User: The target is a eukaryotic cysteine protease inhibitor, and the binder is a nanobody.

Target sequence: MSRPGGLGNARPADDEVNLLVAGVKADLENKAGRTFADLKPVSYATQVVAGINYFVKIAVAEGEYIHARIYRDLQRNVSVHSVQTGKSETDELEYF

Starting nanobody: EVQLVESGGGLVQAGGSLRLSCVASGITDSLEFMAWYRQPPGNERDWVATIYEDRTAYADSVKGRFTVSRDNAKNTLYLQMNSLEPEDTATYYCWDFERRIWGQGTLVTVSS

Co-folded model of the target and the binder:
Amino acid sequence: MSRPGGLGNARPADDEVNLLVAGVKADLENKAGRTFADLKPVSYATQVVAGINYFVKIAVAEGEYIHARIYRDLQRNVSVHSVQTGKSETDELEYF
Amino acid sequence: EVQLVESGGGLVQAGGSLRLSCVASGITDSLEFMAWYRQPPGNERDWVATIYEDRTAYADSVKGRFTVSRDNAKNTLYLQMNSLEPEDTATYYCWDFERRIWGQGTLVTVSS
Repeated sequence: MSRPGGLGNARPADDEVNLLVAGVKADLENKAGRTFADLKPVSYATQVVAGINYFVKIAVAEGEYIHARIYRDLQRNVSVHSVQTGKSETDELEYF
Repeated sequence: EVQLVESGGGLVQAGGSLRLSCVASGITDSLEFMAWYRQPPGNERDWVATIYEDRTAYADSVKGRFTVSRDNAKNTLYLQMNSLEPEDTATYYCWDFERRIWGQGTLVTVSS
């Protein structure tokens, strides 16, 4: 099975990714193994497949970040693939 | 009201090429998130290619032979199909993700 297209450049969070993340808060918490009082997307990069993989930097507390991989298919179904915890503000978004 | 109209289908010999067009009519700002699907006779629609902003992805069966592109000035999505094979025979549809609409389809028949 061939790999999908490459990861795009990171860009600031916008309304699209804010709504995307808000819609999967419970799934993000399940994958991270903890609850979050606040989820504030900071930036994201995309990878084109049949739909879109979103790699999102999310501020979850003061000075505390996670990176989330979220998939939206062409029928608008959204799922959380995986989450990396313990990230910093300056950690770059990378494929995972 | 926005509509998608595909054209460019037809009968072509194996090994040949066709270029499909999908024109968005109505008031449209851009075609930033579009896809091509195809429906072989008697089968379900299969994904062919996606374009999102400046990036593309292809089904394995068409990779290297098909190219999706977009001309925002003309509100048109293209599918260049090269090295066509009989199994490429299908009705081809464009899909607009943001507006959730399909085109009417254009038939491609590849003869051996």

Where is the site?

Expert: It centres on the target's T46 to I52, a largely hydrophobic strand and loop, and on R72 to R76, with R11 and E16 also within reach. Numbering is sequential along each chain, not an antibody scheme. All structures and binding changes here come from a prediction model, not from measurement.

User: Assess whether the nanobody's F97Y/E98K variant is likely to gain or lose affinity for the target.

Expert: Likely to lose affinity. In CDR3, F97 rests against the target's R72, L74 and R76, and both swapped residues hydrogen-bond to R76 through their backbones. A lysine near those arginines may be repelled, but the variant has no reliable placement to check, and either swap could be responsible.

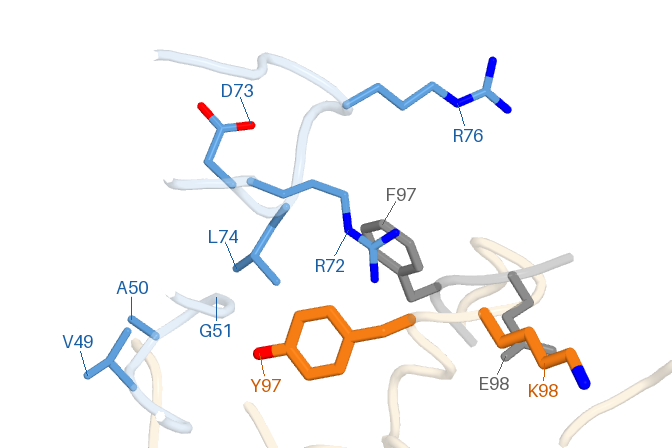
F97Y/E98K near the target's R72, L74 and R76, with old side chains gray, new ones orange and target residues blue. Here and below, any dashes link polar atoms that lie close in one sampled model; some don't hold up in repeat predictions, and the text doesn't count them.

User: Does R55W make the starting design a better binder?

Expert: No, a worse one, by prediction. R55 in CDR2 lies against the target's G8 and V48 and hydrogen-bonds to the backbone of T46. A rigid indole may be unable to follow arginine's flexible path, though the new contacts are uncertain.

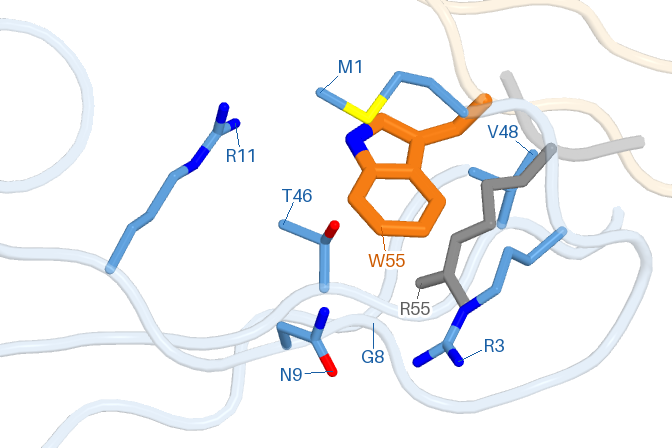
R55W beside the target's G8, T46 and V48.

User: True or false: F33S/F97Y strengthens binding to the target.

Expert: False; predicted binding gets weaker. F33 in CDR1 covers the target's I52 and L74, and a small, polar serine would probably leave them exposed. The model cannot place this variant with confidence, and F97Y may share the blame.

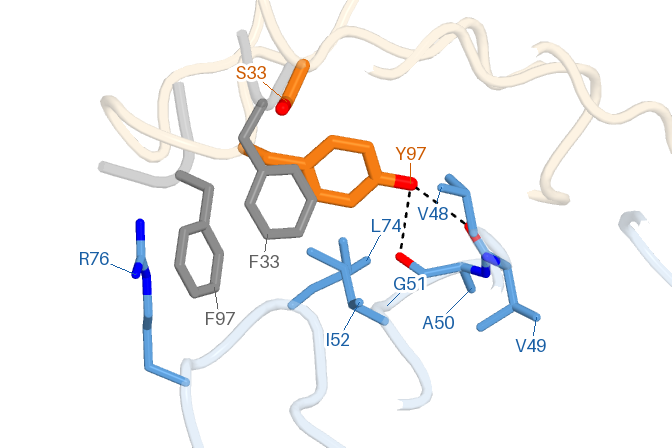
F33S/F97Y with the target's I52, L74 and R76.

User: Is T50F/Y52H likely to gain or lose affinity?

Expert: Likely to lose it, so the starting design remains the current lead. The binder's T50 touches the target's V48 and hydrogen-bonds to its A50 backbone, while Y52 spans the target's T46, V48 and I52. Phenylalanine cannot make that bond, and histidine offers less hydrophobic surface. Both are plausible costs, but no dependable structure confirms them.

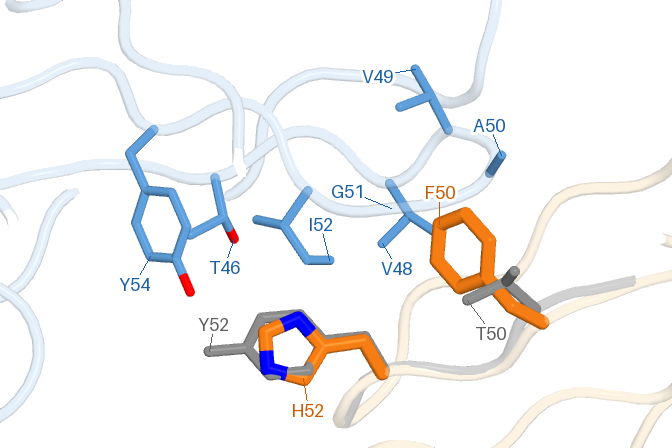
T50F/Y52H laid onto the earlier design's pose, by the target's T46, V48, A50 and I52.

User: Does R55Q/E98Y make it a better binder?

Expert: Yes, a far better one in the prediction, and it becomes the current lead. Q55 gives up arginine's contact with the target's G8 but stays against V48, hydrogen-bonding to T46 and the V48 backbone. Y98 keeps the backbone bond to the target's R76 and adds a hydrogen bond to E16. An amide suits a strand's polar groups, and tyrosine can donate to a carboxylate that glutamate would repel. This round cannot divide the credit.

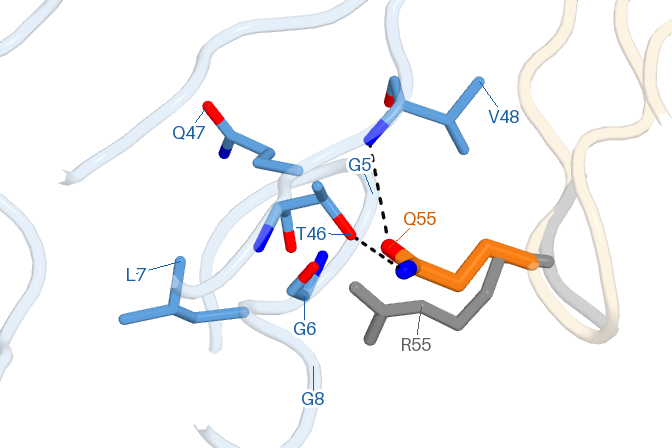
R55Q alongside the target's T46, Q47 and V48.

User: True or false: adding F97N/R100Q strengthens binding.

Expert: False; computed binding gets much weaker. N97 retains contact with the target's L74 but loses R72 and R76, and the backbone bonds from binder positions 97 and 98 to R76 both disappear. Q100 removes a positive charge beside the target's R76 and bonds to its L74 backbone, which apparently cannot make up for those losses.

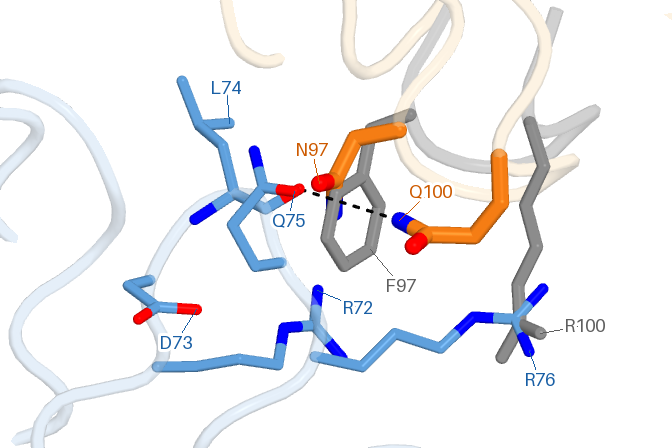
F97N/R100Q facing the target's R72, L74 and R76.

User: Assess whether Y52L/A57G is likely to gain or lose affinity.

Expert: Likely to lose a great deal. In the current lead both residues touch the target's V48, and A57 also meets its V49. Shrinking both probably strips cover from this hydrophobic strand, although the variant's binding arrangement is unresolved.

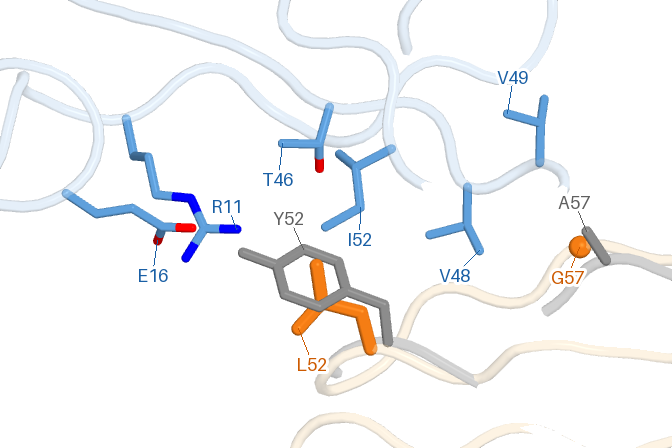
Y52L/A57G around the target's T46, V48, V49 and I52.

User: Does A57K/F97M improve the binder?

Expert: No, it is predicted to be far worse. Lysine brings a long, charged chain to where alanine meets two target valines, and methionine removes the flat ring lying against the target's R72, L74 and R76. Either could hurt, and there is no trustworthy pose to separate them.

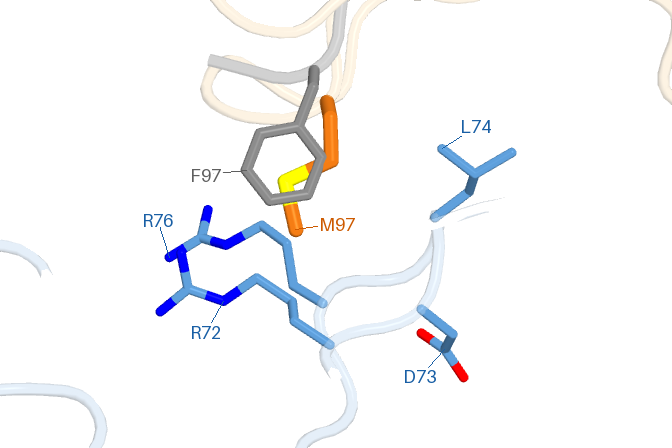
F97M next to the target's R72, L74 and R76.

User: True or false: E53D/Q55N strengthens binding.

Expert: False; modelled binding weakens sharply. The binder's E53 forms a salt bridge with the target's R11, and Q55 bonds to the target's T46 and V48. Each swap keeps the functional group but shortens the chain by one carbon. That suggests reach matters, though the model leaves the new geometry unclear.

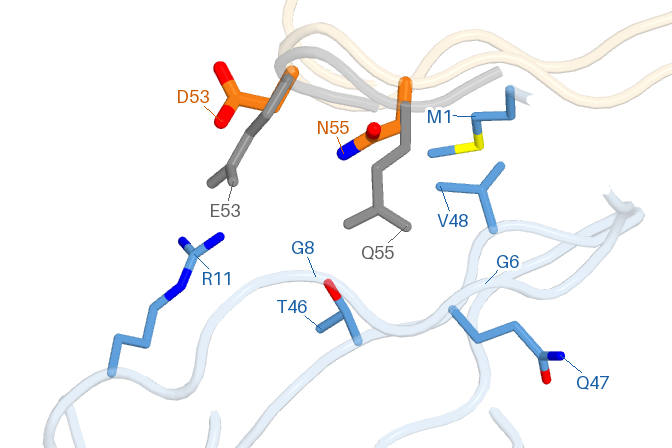
E53D/Q55N with the target's R11, T46 and V48.

User: Is A35W likely to gain or lose affinity?

Expert: Likely to lose it, by a wide margin. A35 in CDR1 only grazes the target's L74, but light contact need not mean spare room. The binder's F33, Y37, W95 and F97 already surround that leucine, so tryptophan probably crowds the pocket. No credible complex emerges to show it.

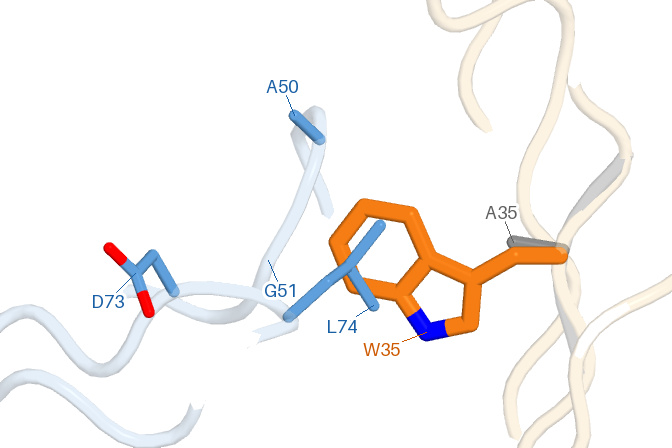
A35W laid onto the earlier design's pose, near the target's A50, G51 and L74.

User: Does Q55F/R100Q make a better binder?

Expert: No, the prediction is a worse one. F55 lies against the target's G8 and V48 but cannot make glutamine's hydrogen bonds. Q100 again bonds to the target's L74 backbone, and it touches Q75 and R76. Elsewhere, the binder's F97 and Y98 lose their bonds to the target's R76 and E16, respectively, so the cost may be spread across both loops.

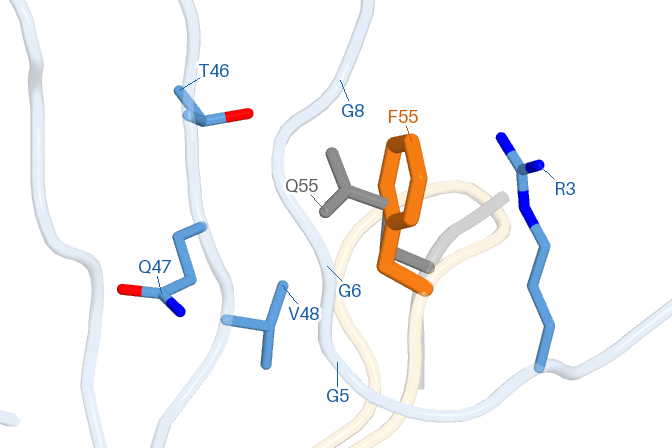
Q55F by the target's G8, T46 and V48.

User: True or false: T56W strengthens binding.

Expert: True, predicted binding improves, and the current lead becomes R55Q/T56W/E98Y. T56 in CDR2 just brushes the target's G5 and V48, and W56 is similarly marginal against its M1 and V48. The binder's Q55 even loses its bond to the V48 backbone. The contacts do not explain this gain.

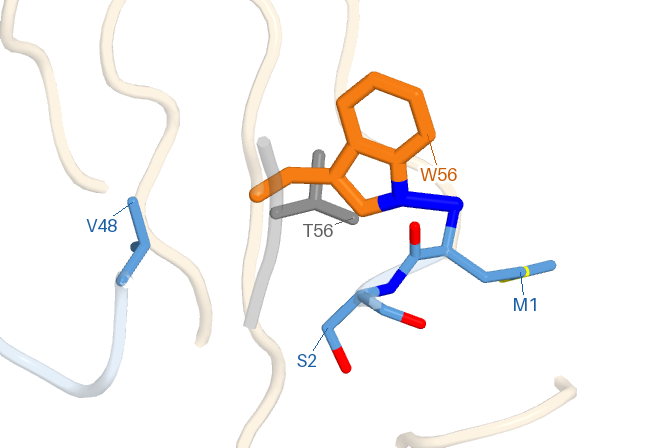
T56W near the target's M1, S2 and V48.

User: Assess whether F97Y alone is likely to gain or lose affinity.

Expert: Likely to lose affinity. Y97 keeps the target's L74 and R76 but no longer touches R72, and the binder's Y98 comes away from the target's E16. Hydrogen bonds gained by T50 and Q55, to the target backbone at V49 and V48, do not compensate. The extra hydroxyl seems to disturb how CDR3 sits, which may also contribute in the earlier rounds containing this swap.

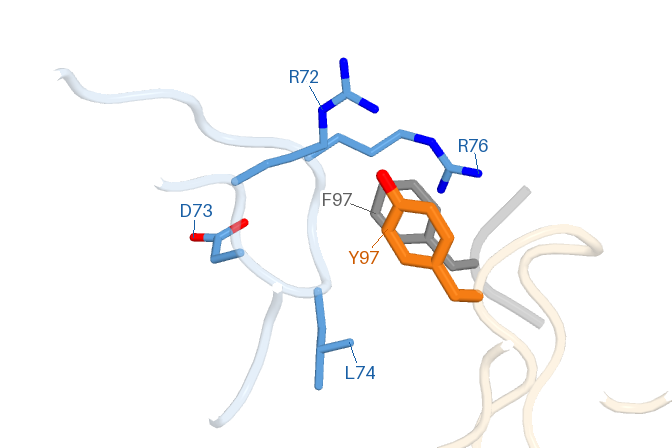
F97Y beside the target's R72, L74 and R76.

User: Does Y98Q make the current lead a better binder?

Expert: No, a much worse one, as modelled. Q98 preserves the backbone bond to the target's R76 but loses both the hydrogen bond and the packing with E16. The binder's framework Y37 also loses a bond to the target's Q75. Tyrosine's reach and ring appear to matter beyond simply being polar.

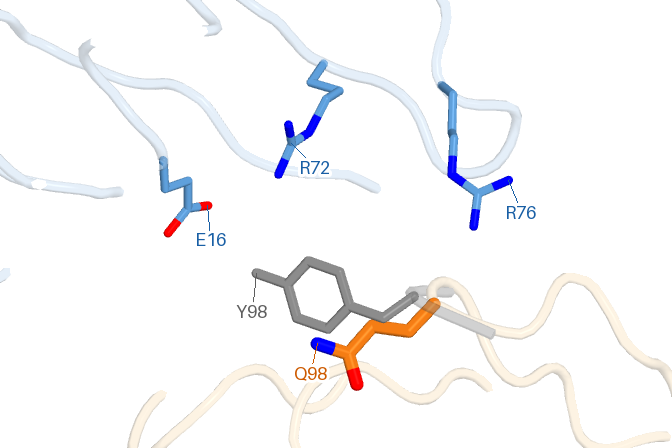
Y98Q with the target's E16, R72 and R76.

User: True or false: F33Y/A57S strengthens binding.

Expert: True, binding is expected to improve, and both swaps join the current lead. Y33 covers the target's I52 and L74 as phenylalanine does. S57 stays against the target's V48 and V49 and adds a hydrogen bond to the V49 backbone. Each adds a hydroxyl while preserving packing. The new bond is a plausible benefit, but neither swap is isolated here.

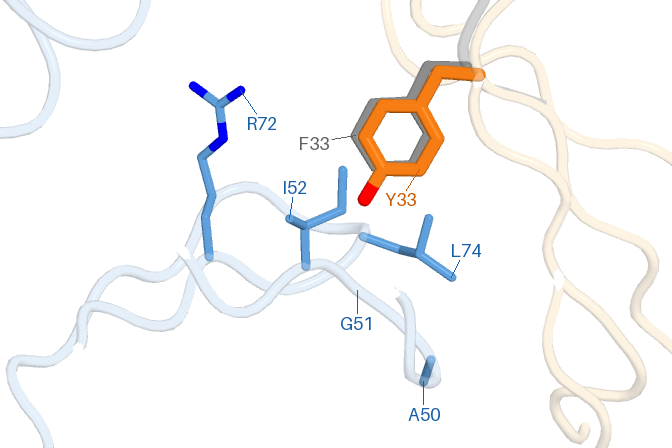
F33Y by the target's I52, R72 and L74.

User: Is Y52F likely to gain or lose affinity?

Expert: Likely neither; predicted affinity holds, and the current lead keeps Y52. Phenylalanine meets the same target residues, T46, V48 and I52, which suggests the ring does the work and the hydroxyl is dispensable.

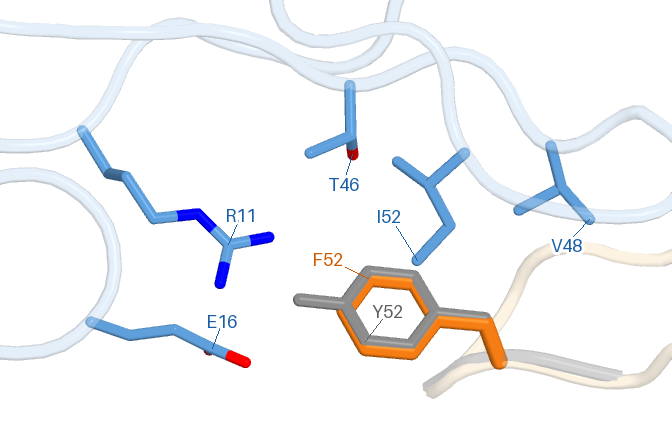
Y52F against the target's T46, V48 and I52.

User: Does S57A/Y98N make a better binder?

Expert: No, a worse one by prediction. A57 still touches the target's V48 and V49 but gives up the backbone hydrogen bond. The short N98 loses the target's E16 and scarcely reaches R76. Both swaps remove a polar link, so either may contribute.

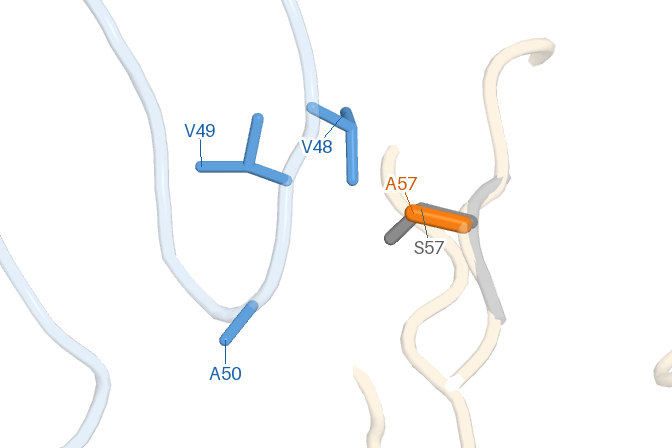
S57A alongside the target's V48, V49 and A50.

User: Which design comes out best overall?

Expert: F33Y/R55Q/T56W/A57S/E98Y, which has a confidently modelled interface and is predicted to bind far better than the start.

Final sequence: EVQLVESGGGLVQAGGSLRLSCVASGITDSLEYMAWYRQPPGNERDWVATIYEDQWSYADSVKGRFTVSRDNAKNTLYLQMNSLEPEDTATYYCWDFYRRIWGQGTLVTVSS

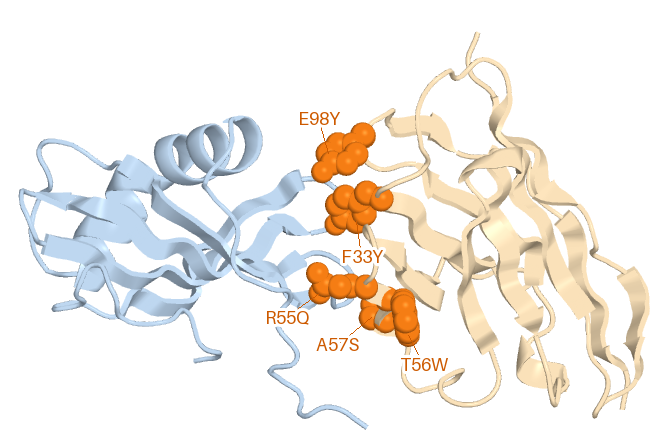
The final complex, with the target pale blue, the binder pale orange and side chains that differ from the start as orange spheres.

User: What does this target want from a binder?

Expert: The predictions favor an aromatic pocket around the target's L74, built from the binder's Y33, Y37, W95 and F97, with A35 kept small. Phenylalanine is preferred at 97, where it also meets the target's R72 and R76, and tyrosine at 98, where it reaches the target's E16.

Along the target's T46 to I52, they favor hydrophobic cover combined with hydrogen bonds. The binder supplies W47, threonine at 50, a phenylalanine or tyrosine ring at 52, glutamine at 55 and a small residue such as serine at 57, while E53 pairs with the target's R11. Tryptophan at 56 is favored for unclear reasons.

They disfavor tryptophan at binder positions 35 and 55, tyrosine at 97 and glutamine at 98. Less certainly, since the swaps come in pairs, they also argue against shrinking 33 or 52, shortening 53 and 55, adding bulk at 50, and putting lysine at 57 or 98.